# Editing a minibinder against a DUF5069 protein, step by step

The starting design is a helical, 73-residue minibinder that rests its first and third helices against a DUF5069 domain-containing protein from Verrucomicrobiota. The target sequence may represent just one domain of that protein.

Target: MSTTLEYKDLTKEAPRSPRERLGGYILLARAIDKGRATLAGKNGEYHFDCPLDNYLFGFKEVKGADVKALLEKGATDEEIVAWFNTNGATKTPEEIAEFGKNVEGYRPYDDPEKRDWFVGEATKSGLDPAKVTLFDWLEVDDKQSYQS

Starting design: QNFENMTKEELKEKAEERIEVVKVLAGQMPEEDYEELIRIFNAVIESGDKPEMVRTLSEGVNKLNAVIKPMVK

The two are predicted to dock like this:
């Protein structure tokens, strides 16, 4: 393989937003950034194939290990999207959009398993935990992680 | 959470709730973290000393929070 891996050094800057769609898939752009950084040993505090990434991987019935293998071969964002479109569970554009809407709307304050954790984290970030989604907090936390 | 204002019964109930959360999340955490969290929250339930219960519950909540954060990052 002669292609050099392109990666973002996550010890120095945040991955793409969890809201960013790539080929219509929420979380995918972020997961790719984390996977590339992991292969380079530069993932910092980010975890490729974490439970959140697995909402997307589970929805498509693919494995994080398969995505990582594509990244090891130097797959581009476009090549990974093409792979997602043809592998795992078949999804219509409408199903993909509805998945994204549901995940983007997730509020840990309303989830008994995550509420106490989220109250602590959102408050530390200066947010009202009752008023924000997980993704609202992640975007703020990403920015705050590289300040000072 | 202001655990210092809770009764012993409320502190035990909170610890029991935390145990159930740990069990729901067990497949997403290392086994050693699961075992440690269960041990900590059971110690709250078994204690008869309210200041000890408050400290131990706070420790357990802090550890659980540190286990949960990587799940979403």
């Amino acid at each position: 393989m002669s292609t050099t891996l392109e990666y973002k050094d996550l010890t120095k800057e945040a991955p793409r937003s969890p809201r960013e769609r790539l080929g219509g898939y929420i979380l995918l752009a972020r997961a790719i950034d984390k996977g590339r950084a992991t292969l380079a040993g530069k993932n910092g505090e980010y975890h490729f194939d974490c439970p959140l990434d697995n909402y997307l991987f589970g929805f498509k019935e693919v494995k994080g290990a398969d995505v990582k293998a594509l990244l090891e071969k130097g797959a581009t964002d476009e090549e990974i999207v093409a792979w997602f479109n043809t592998n795992g569970a078949t999804k219509t554009p409408e199903e993909i959009a509805e998945f994204g809407k549901n995940v983007e709307g997730y509020r840990p304050y309303d989830d008994p398993e995550k509420r106490d954790w989220f109250v602590g984290e959102a408050t530390k970030s200066g947010l009202d935990p009752a008023k924000v989604t997980l993704f609202d907090w992640l975007e703020v936390d990403d920015k705050q992680s590289y300040q000072s | 959470q202001n655990f210092e204002n809770m009764t012993k019964e409320e502190l035990k109930e909170k610890a029991e709730e935390r145990i159930e959360v740990v069990k729901v999340l067990a497949g997403q955490m290392p086994e050693e973290d699961y075992e440690e969290l269960i041990r900590i929250f059971n110690a709250v339930i078994e204690s008869g000393d309210k200041p000890e219960m408050v400290r131990t519950l706070s420790e357990g909540v802090n550890k659980l929070n540190a286990v949960i954060k990587p799940m979403v990052k």

All structures and binding effects described here are computed estimates that only experiments could confirm.

On binder helix 1, Lys14 and Arg18 form salt bridges with target Asp116, while binder Val21 and Val24 lie against target Glu113. Binder Leu25 meets target Lys114, and binder Gln28, in the following loop, touches target Pro51.

On binder helix 3, Asn65, Ile68, Lys69 and Val72 gather around target Trp117. Binder Pro70, Met71 and the terminal Lys73 follow the target segment from Tyr46 to Leu52.

Each step applies a set of edits to the reference, meaning the best design so far, and is judged against it.

## Step 1: I68V/M71F

I68V/M71F is predicted to be strongly deleterious. In the reference, binder Ile68 rests on target Lys114 and Trp117, while binder Met71 touches target Pro51 and shares a backbone hydrogen bond with target Leu52. Shortening one side chain and making its neighbor a rigid ring may spoil this fit, but the variant has no reliable pose to inspect.

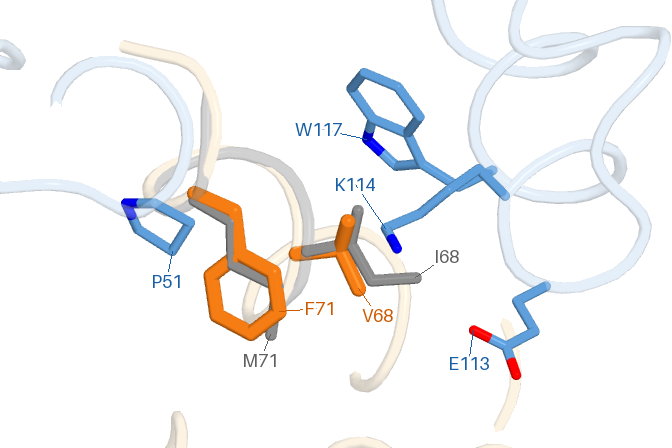
M71F and I68V near target Pro51, Lys114 and Trp117, with old side chains in gray, new ones in orange and target residues in blue. Throughout, dashed lines are the polar contacts of just the one model drawn; the text follows the consensus of the predictions, so the two can differ.

## Step 2: L25F/K69P

With L25F/K69P, the design is much less likely to bind, by the model. Proline cannot reproduce the salt bridges from binder Lys69 to target Glu121 and Asp141, and it may distort helix 3. Binder Phe25 also adds bulk where leucine met target Lys114. The variant's placement is uncertain, and either edit could contribute.

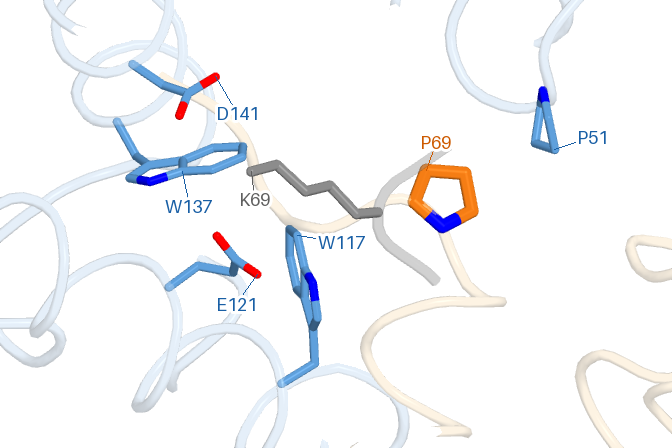
K69P, with the variant laid onto the reference pose, near target Trp117, Glu121, Trp137 and Asp141.

## Step 3: N65E/V72L

N65E/V72L is computed to be highly unfavorable. Both original residues contact target Trp117, and binder Val72 also reaches target Leu134. The edits add negative charge near an acidic surface and reshape a hydrophobic contact, but without a dependable pose the cause remains open.

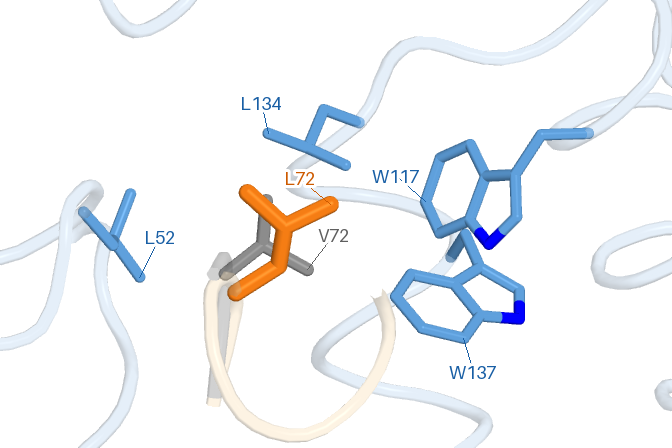
V72L among target Leu52, Trp117, Leu134 and Trp137.

## Step 4: V24K/L25Y/K69Y

The combination V24K/L25Y/K69Y is predicted to be deleterious. The binder shifts, and its Lys24 and Tyr25 now hydrogen-bond to target Asn54. Binder Tyr69 lies on target Lys114 and Trp117 without the lysine's salt bridges, and binder Arg18 loses its bridge to target Asp116. The new contacts apparently do not repay the lost charge pairing.

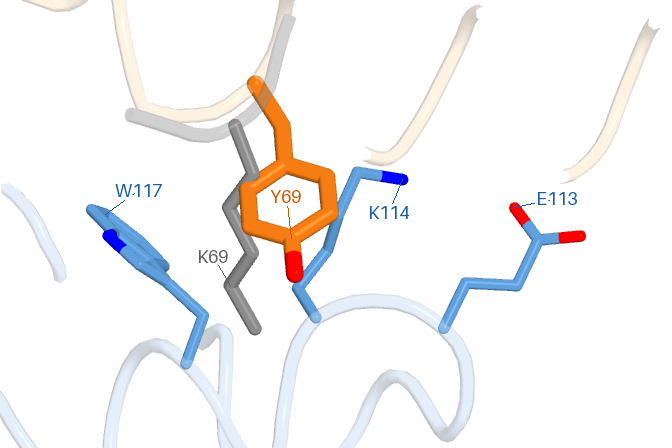
K69Y, with the old binder laid onto the new pose, beside target Glu113, Lys114 and Trp117.

## Step 5: Q1W/I68F/K73V

Q1W/I68F/K73V makes binding far less likely, by the model. Binder Gln1 only grazed the target, but binder Lys73 lay along target Tyr46 and paired with target Asp141. Valine has neither its reach nor its charge, and binder Phe68 may crowd target Trp117. No trustworthy pose is available to test either explanation.

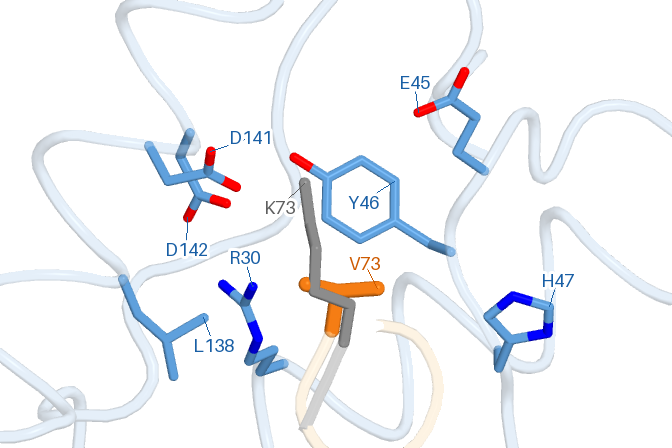
K73V near target Glu45, Tyr46, His47 and Asp141.

## Step 6: V21S/V24Q/N65Q

V21S/V24Q/N65Q is computed to be strongly unfavorable. Binder Gln24 and Gln65 keep contact with target Glu113 and Trp117, respectively, and binder Lys73 gains a salt bridge to target Glu45. The small, polar Ser21 of the binder, however, loses touch with target Glu113. Poorer packing along helix 1 may matter, though the contacts hardly explain so large a drop.

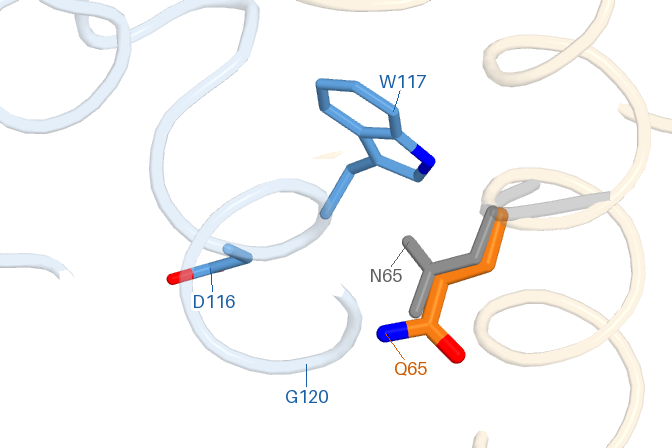
N65Q beside target Asp116, Trp117 and Gly120.

## Step 7: R18H/K73R

The pair R18H/K73R is predicted to be deleterious. Binder Arg73 keeps the salt bridge to target Asp141, adds one to target Glu45 and hydrogen-bonds to target Tyr46 and Ser145, but loses the backbone bond to target His47. Binder His18, shorter and mostly uncharged, gives up the bridge to target Asp116. These losses may outweigh the arginine's richer network.

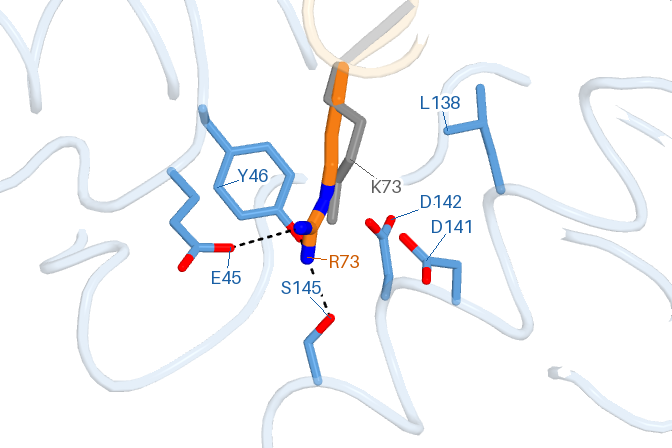
K73R with target Glu45, Tyr46, Asp141 and Ser145.

## Step 8: Q1E/I68L/P70F

Q1E/I68L/P70F is predicted to be neutral, so the starting design remains the reference. Binder Leu68 covers target Lys114 and Trp117 as isoleucine did, suggesting that an aliphatic side chain of the same size can serve here. Binder Phe70 preserves the contact with target His47, and binder Glu1 finds no lasting partner. A new salt bridge from binder Lys73 to target Glu45 comes with no net gain.

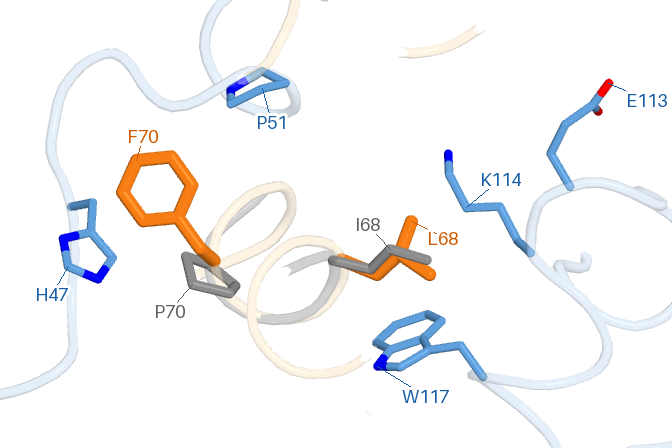
I68L and P70F near target His47, Lys114 and Trp117.

## Step 9: M6W/V21Y/P70R

M6W/V21Y/P70R is predicted to be beneficial, and all three edits enter the reference. Binder Tyr21 still lies against target Glu113 and now hydrogen-bonds to its backbone, as a ring tipped with a hydroxyl can. Binder Arg70 maintains contact with target His47, and its charge may suit the generally acidic site. Binder Trp6 makes no persistent target contact.

Elsewhere, binder Gln28 trades target Pro51 for a hydrogen bond to target Lys114, and the backbone of binder Asn65 bonds to target Trp117, while binder Arg18 loses its salt bridge. V21Y is a plausible contributor, but its effect is not isolated.

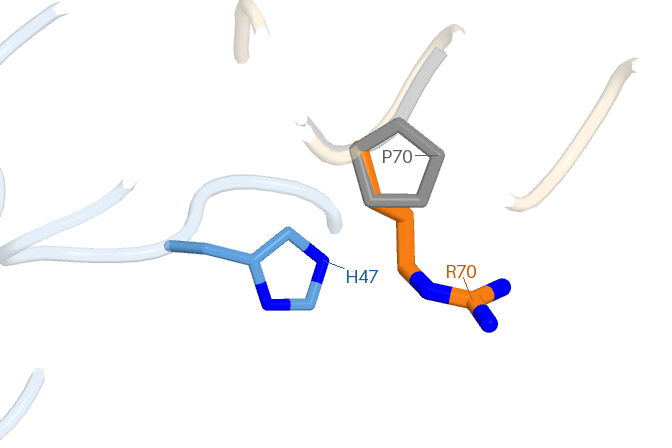
P70R beside target His47.

## Step 10: Q28E/N65L/K73Q

Q28E/N65L/K73Q leaves the design about as likely to bind, by the model, and is not carried forward. Binder Glu28 forms a salt bridge with target Lys114, and binder Leu65 retains the contacts with target Trp117. Binder Gln73 still engages target Lys34 and Tyr46 but lets go of target His47 and Asp141. The gains and losses may roughly cancel.

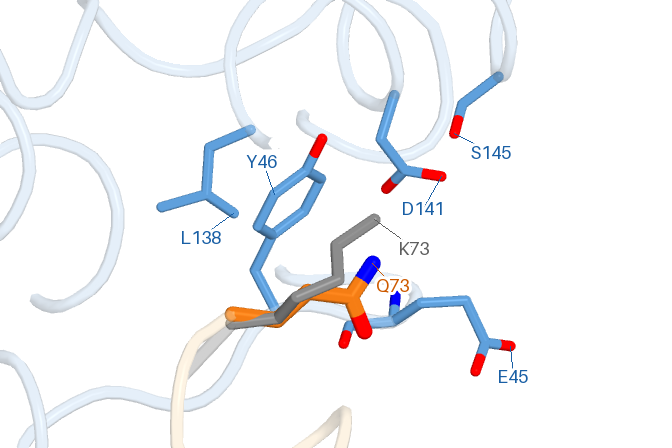
K73Q near target Glu45, Tyr46 and Asp141.

## Step 11: K69E/M71E

K69E/M71E is computed to be very unfavorable. Where binder Lys69 made salt bridges, glutamate now faces the like charges of target Glu45, Glu121 and Asp141, and contact with target Trp117 and Trp137 is gone. Binder Glu71 keeps the methionine's contacts and adds a salt bridge to target Lys114. The charge reversal at binder position 69 is therefore the likelier cause.

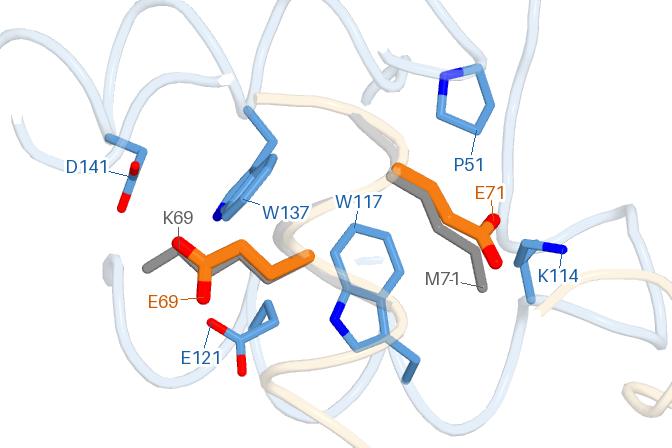
K69E and M71E among target Pro51, Lys114, Glu121 and Asp141.

## Step 12: I68Y/M71I/V72L

The effect of I68Y/M71I/V72L is predicted to be severely deleterious. The original side chains form a hydrophobic patch against target Pro51, Leu52, Lys114, Trp117 and Leu134. Changing their size and branching together may disrupt its fit even though it stays largely nonpolar. The variant cannot be placed reliably enough to check.

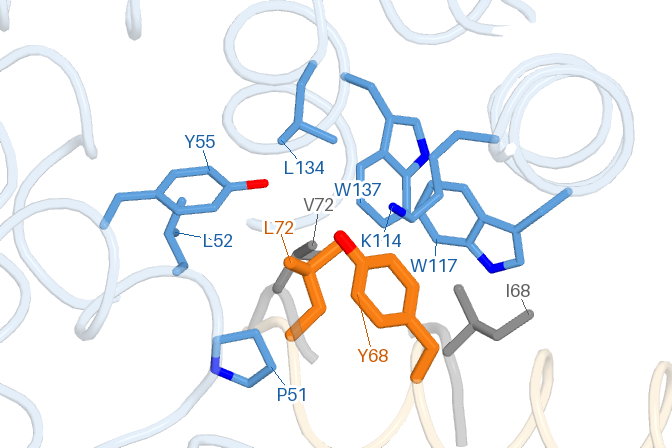
V72L and I68Y near target Leu52, Lys114, Trp117 and Leu134.

## Step 13: Y21W/K69P/M71S

By the model, Y21W/K69P/M71S is far less likely to bind than the reference. The edits remove the hydroxyl of binder Tyr21, the charge of binder Lys69 and most of the binder Met71 side chain that covered target Pro51. Proline may again disturb helix 3, but no credible pose emerges to separate these effects.

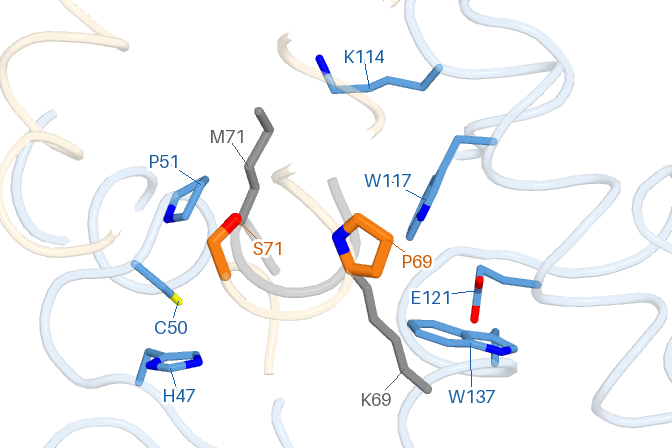
K69P and M71S with target Pro51, Trp117, Glu121 and Trp137.

## Step 14: Q28W/R70T/V72M

Q28W/R70T/V72M is computed to be sharply unfavorable. Binder Trp28 settles on target Cys50, Pro51 and Asn54 instead of bonding to target Lys114. Binder Thr70 still touches target His47, while binder Met72 keeps target Trp117 and Leu134 but loses target Leu52.

Unedited residues also change partners: binder Lys69 leaves target Trp117, and binder Lys73 loses its backbone bond to target His47. Accommodating the new side chains may unsettle the wider interface.

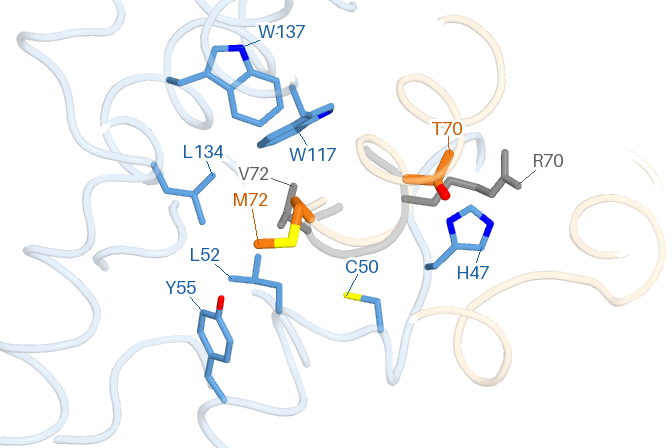
V72M and R70T near target His47, Leu52, Trp117 and Leu134.

## Step 15: Y21F/Q28R/K69L

Y21F/Q28R/K69L is predicted to be highly deleterious. Binder Phe21 stays against target Glu113 but has no hydroxyl to bond to its backbone. Binder Arg28 pairs with that glutamate while approaching the like charge of target Lys114. Binder Leu69 retains only target Trp137 and cannot form salt bridges. Together, the lost polar contacts and added repulsion could account for the result.

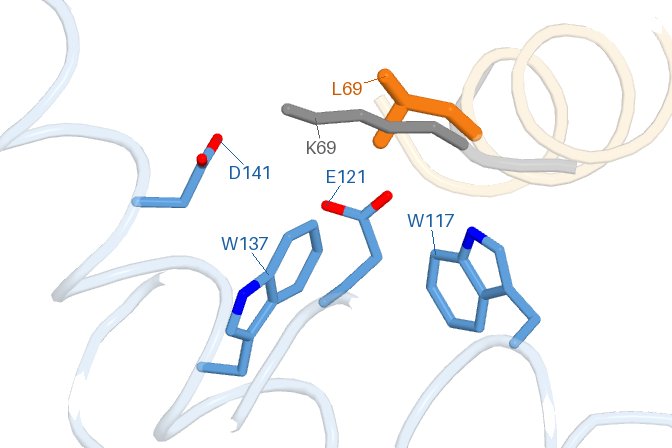
K69L among target Trp117, Glu121, Trp137 and Asp141.

## Step 16: N65I/I68Y/V72W

With N65I/I68Y/V72W, binding becomes much less likely, by the model. Binder Trp72 spreads across target Pro51, Leu52, Tyr55, Lys114 and Trp117, yet misses target Leu134. Binder Ile65 only brushes the surface, binder Tyr68 loses target Lys114, and the hydrogen bonds from binder Tyr21 and Gln28 disappear. The combined bulk may push neighboring residues out of place.

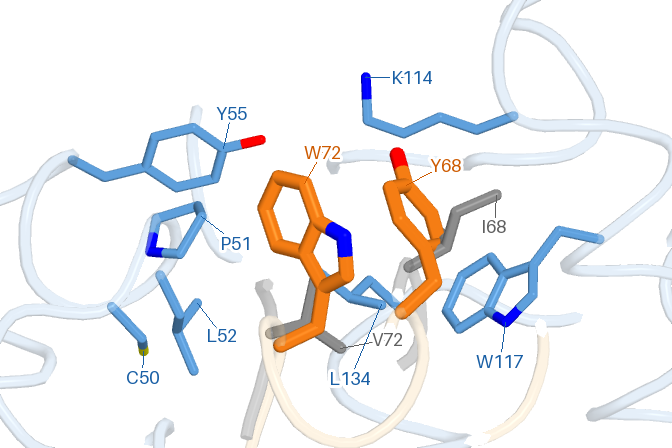
V72W and I68Y near target Leu52, Tyr55, Lys114, Trp117 and Leu134.

## Step 17: L64Y/V72F

L64Y/V72F is computed to be favorable, and the variant becomes the reference. Binder Leu64 had no stable target contact, whereas tyrosine reaches the backbone of target Glu113 with a hydrogen bond. Binder Phe72 keeps target Trp117 and Leu134, exchanging target Leu52 for target Tyr106 and Lys114. Its ring may fill this largely hydrophobic pocket better than valine, although either edit could drive the gain.

Binder Lys14 and Arg18 gain salt bridges to target Asp116, and binder Tyr21 now touches target Pro112. In return, binder Tyr21 and Gln28 lose their hydrogen bonds, and binder Lys69 loses its bridge to target Asp141.

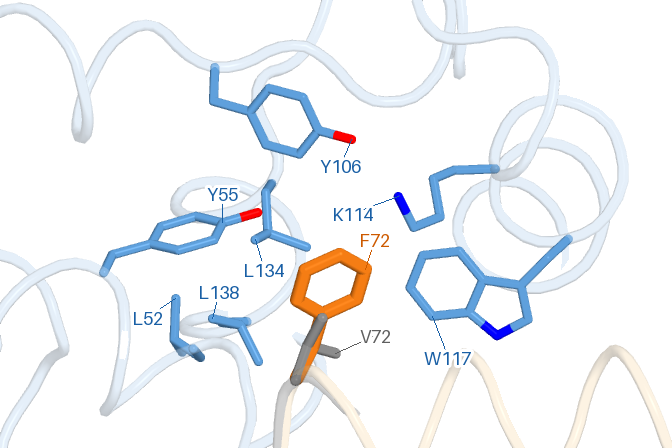
V72F among target Tyr106, Lys114, Trp117 and Leu134.

## The resulting design

The best design comes from step 17 and carries M6W/V21Y/L64Y/P70R/V72F. By the model, it is far more likely to bind than the starting design, and its interface is predicted with confidence.

Final design: QNFENWTKEELKEKAEERIEYVKVLAGQMPEEDYEELIRIFNAVIESGDKPEMVRTLSEGVNKYNAVIKRMFK

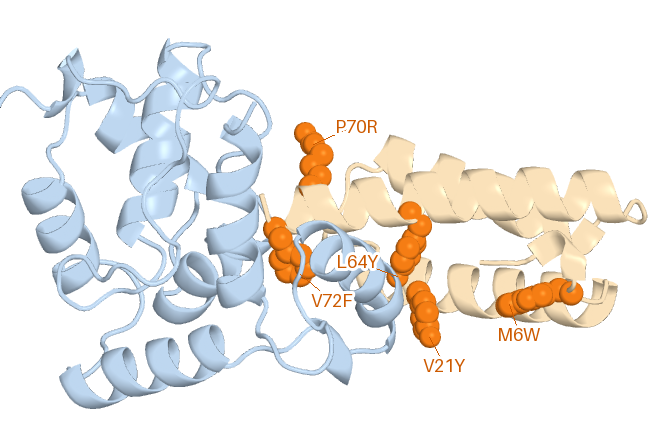
The whole final complex, with the target in pale blue, the binder in pale orange and side chains that differ from the start as orange spheres.

## What this target wants from a binder

Every step changed several residues, so preferences at single positions are inferences.

The predictions favor a closely fitted hydrophobic center on binder helix 3, facing target Trp117, Leu134 and Pro51. On the binder, that means isoleucine or leucine at 68, methionine at 71 and phenylalanine at 72. Shape seems to matter as much as size, since leucine, methionine and tryptophan at 72 appear only in strongly unfavorable variants. The same holds for valine or aromatics at 68 and every replacement tried at 71.

Around this center, the predictions favor positive charges facing the target's acids: binder Lys14 and Arg18 toward target Asp116, binder Lys69 toward target Glu121, and binder Lys73 toward target Asp141, though glutamine at 73 is tolerated in one combination. They also favor binder Tyr21 and Tyr64 around target Glu113, supplying packing and a hydrogen bond to its backbone, and binder Arg70 beside target His47.

The predictions argue against stripping packing from helix 1, reshaping several central side chains at once and replacing binder Lys69. That lysine offers both a nonpolar stem to the target's tryptophans and a charged tip to its acids, a combination that proline, tyrosine, leucine and glutamate cannot supply.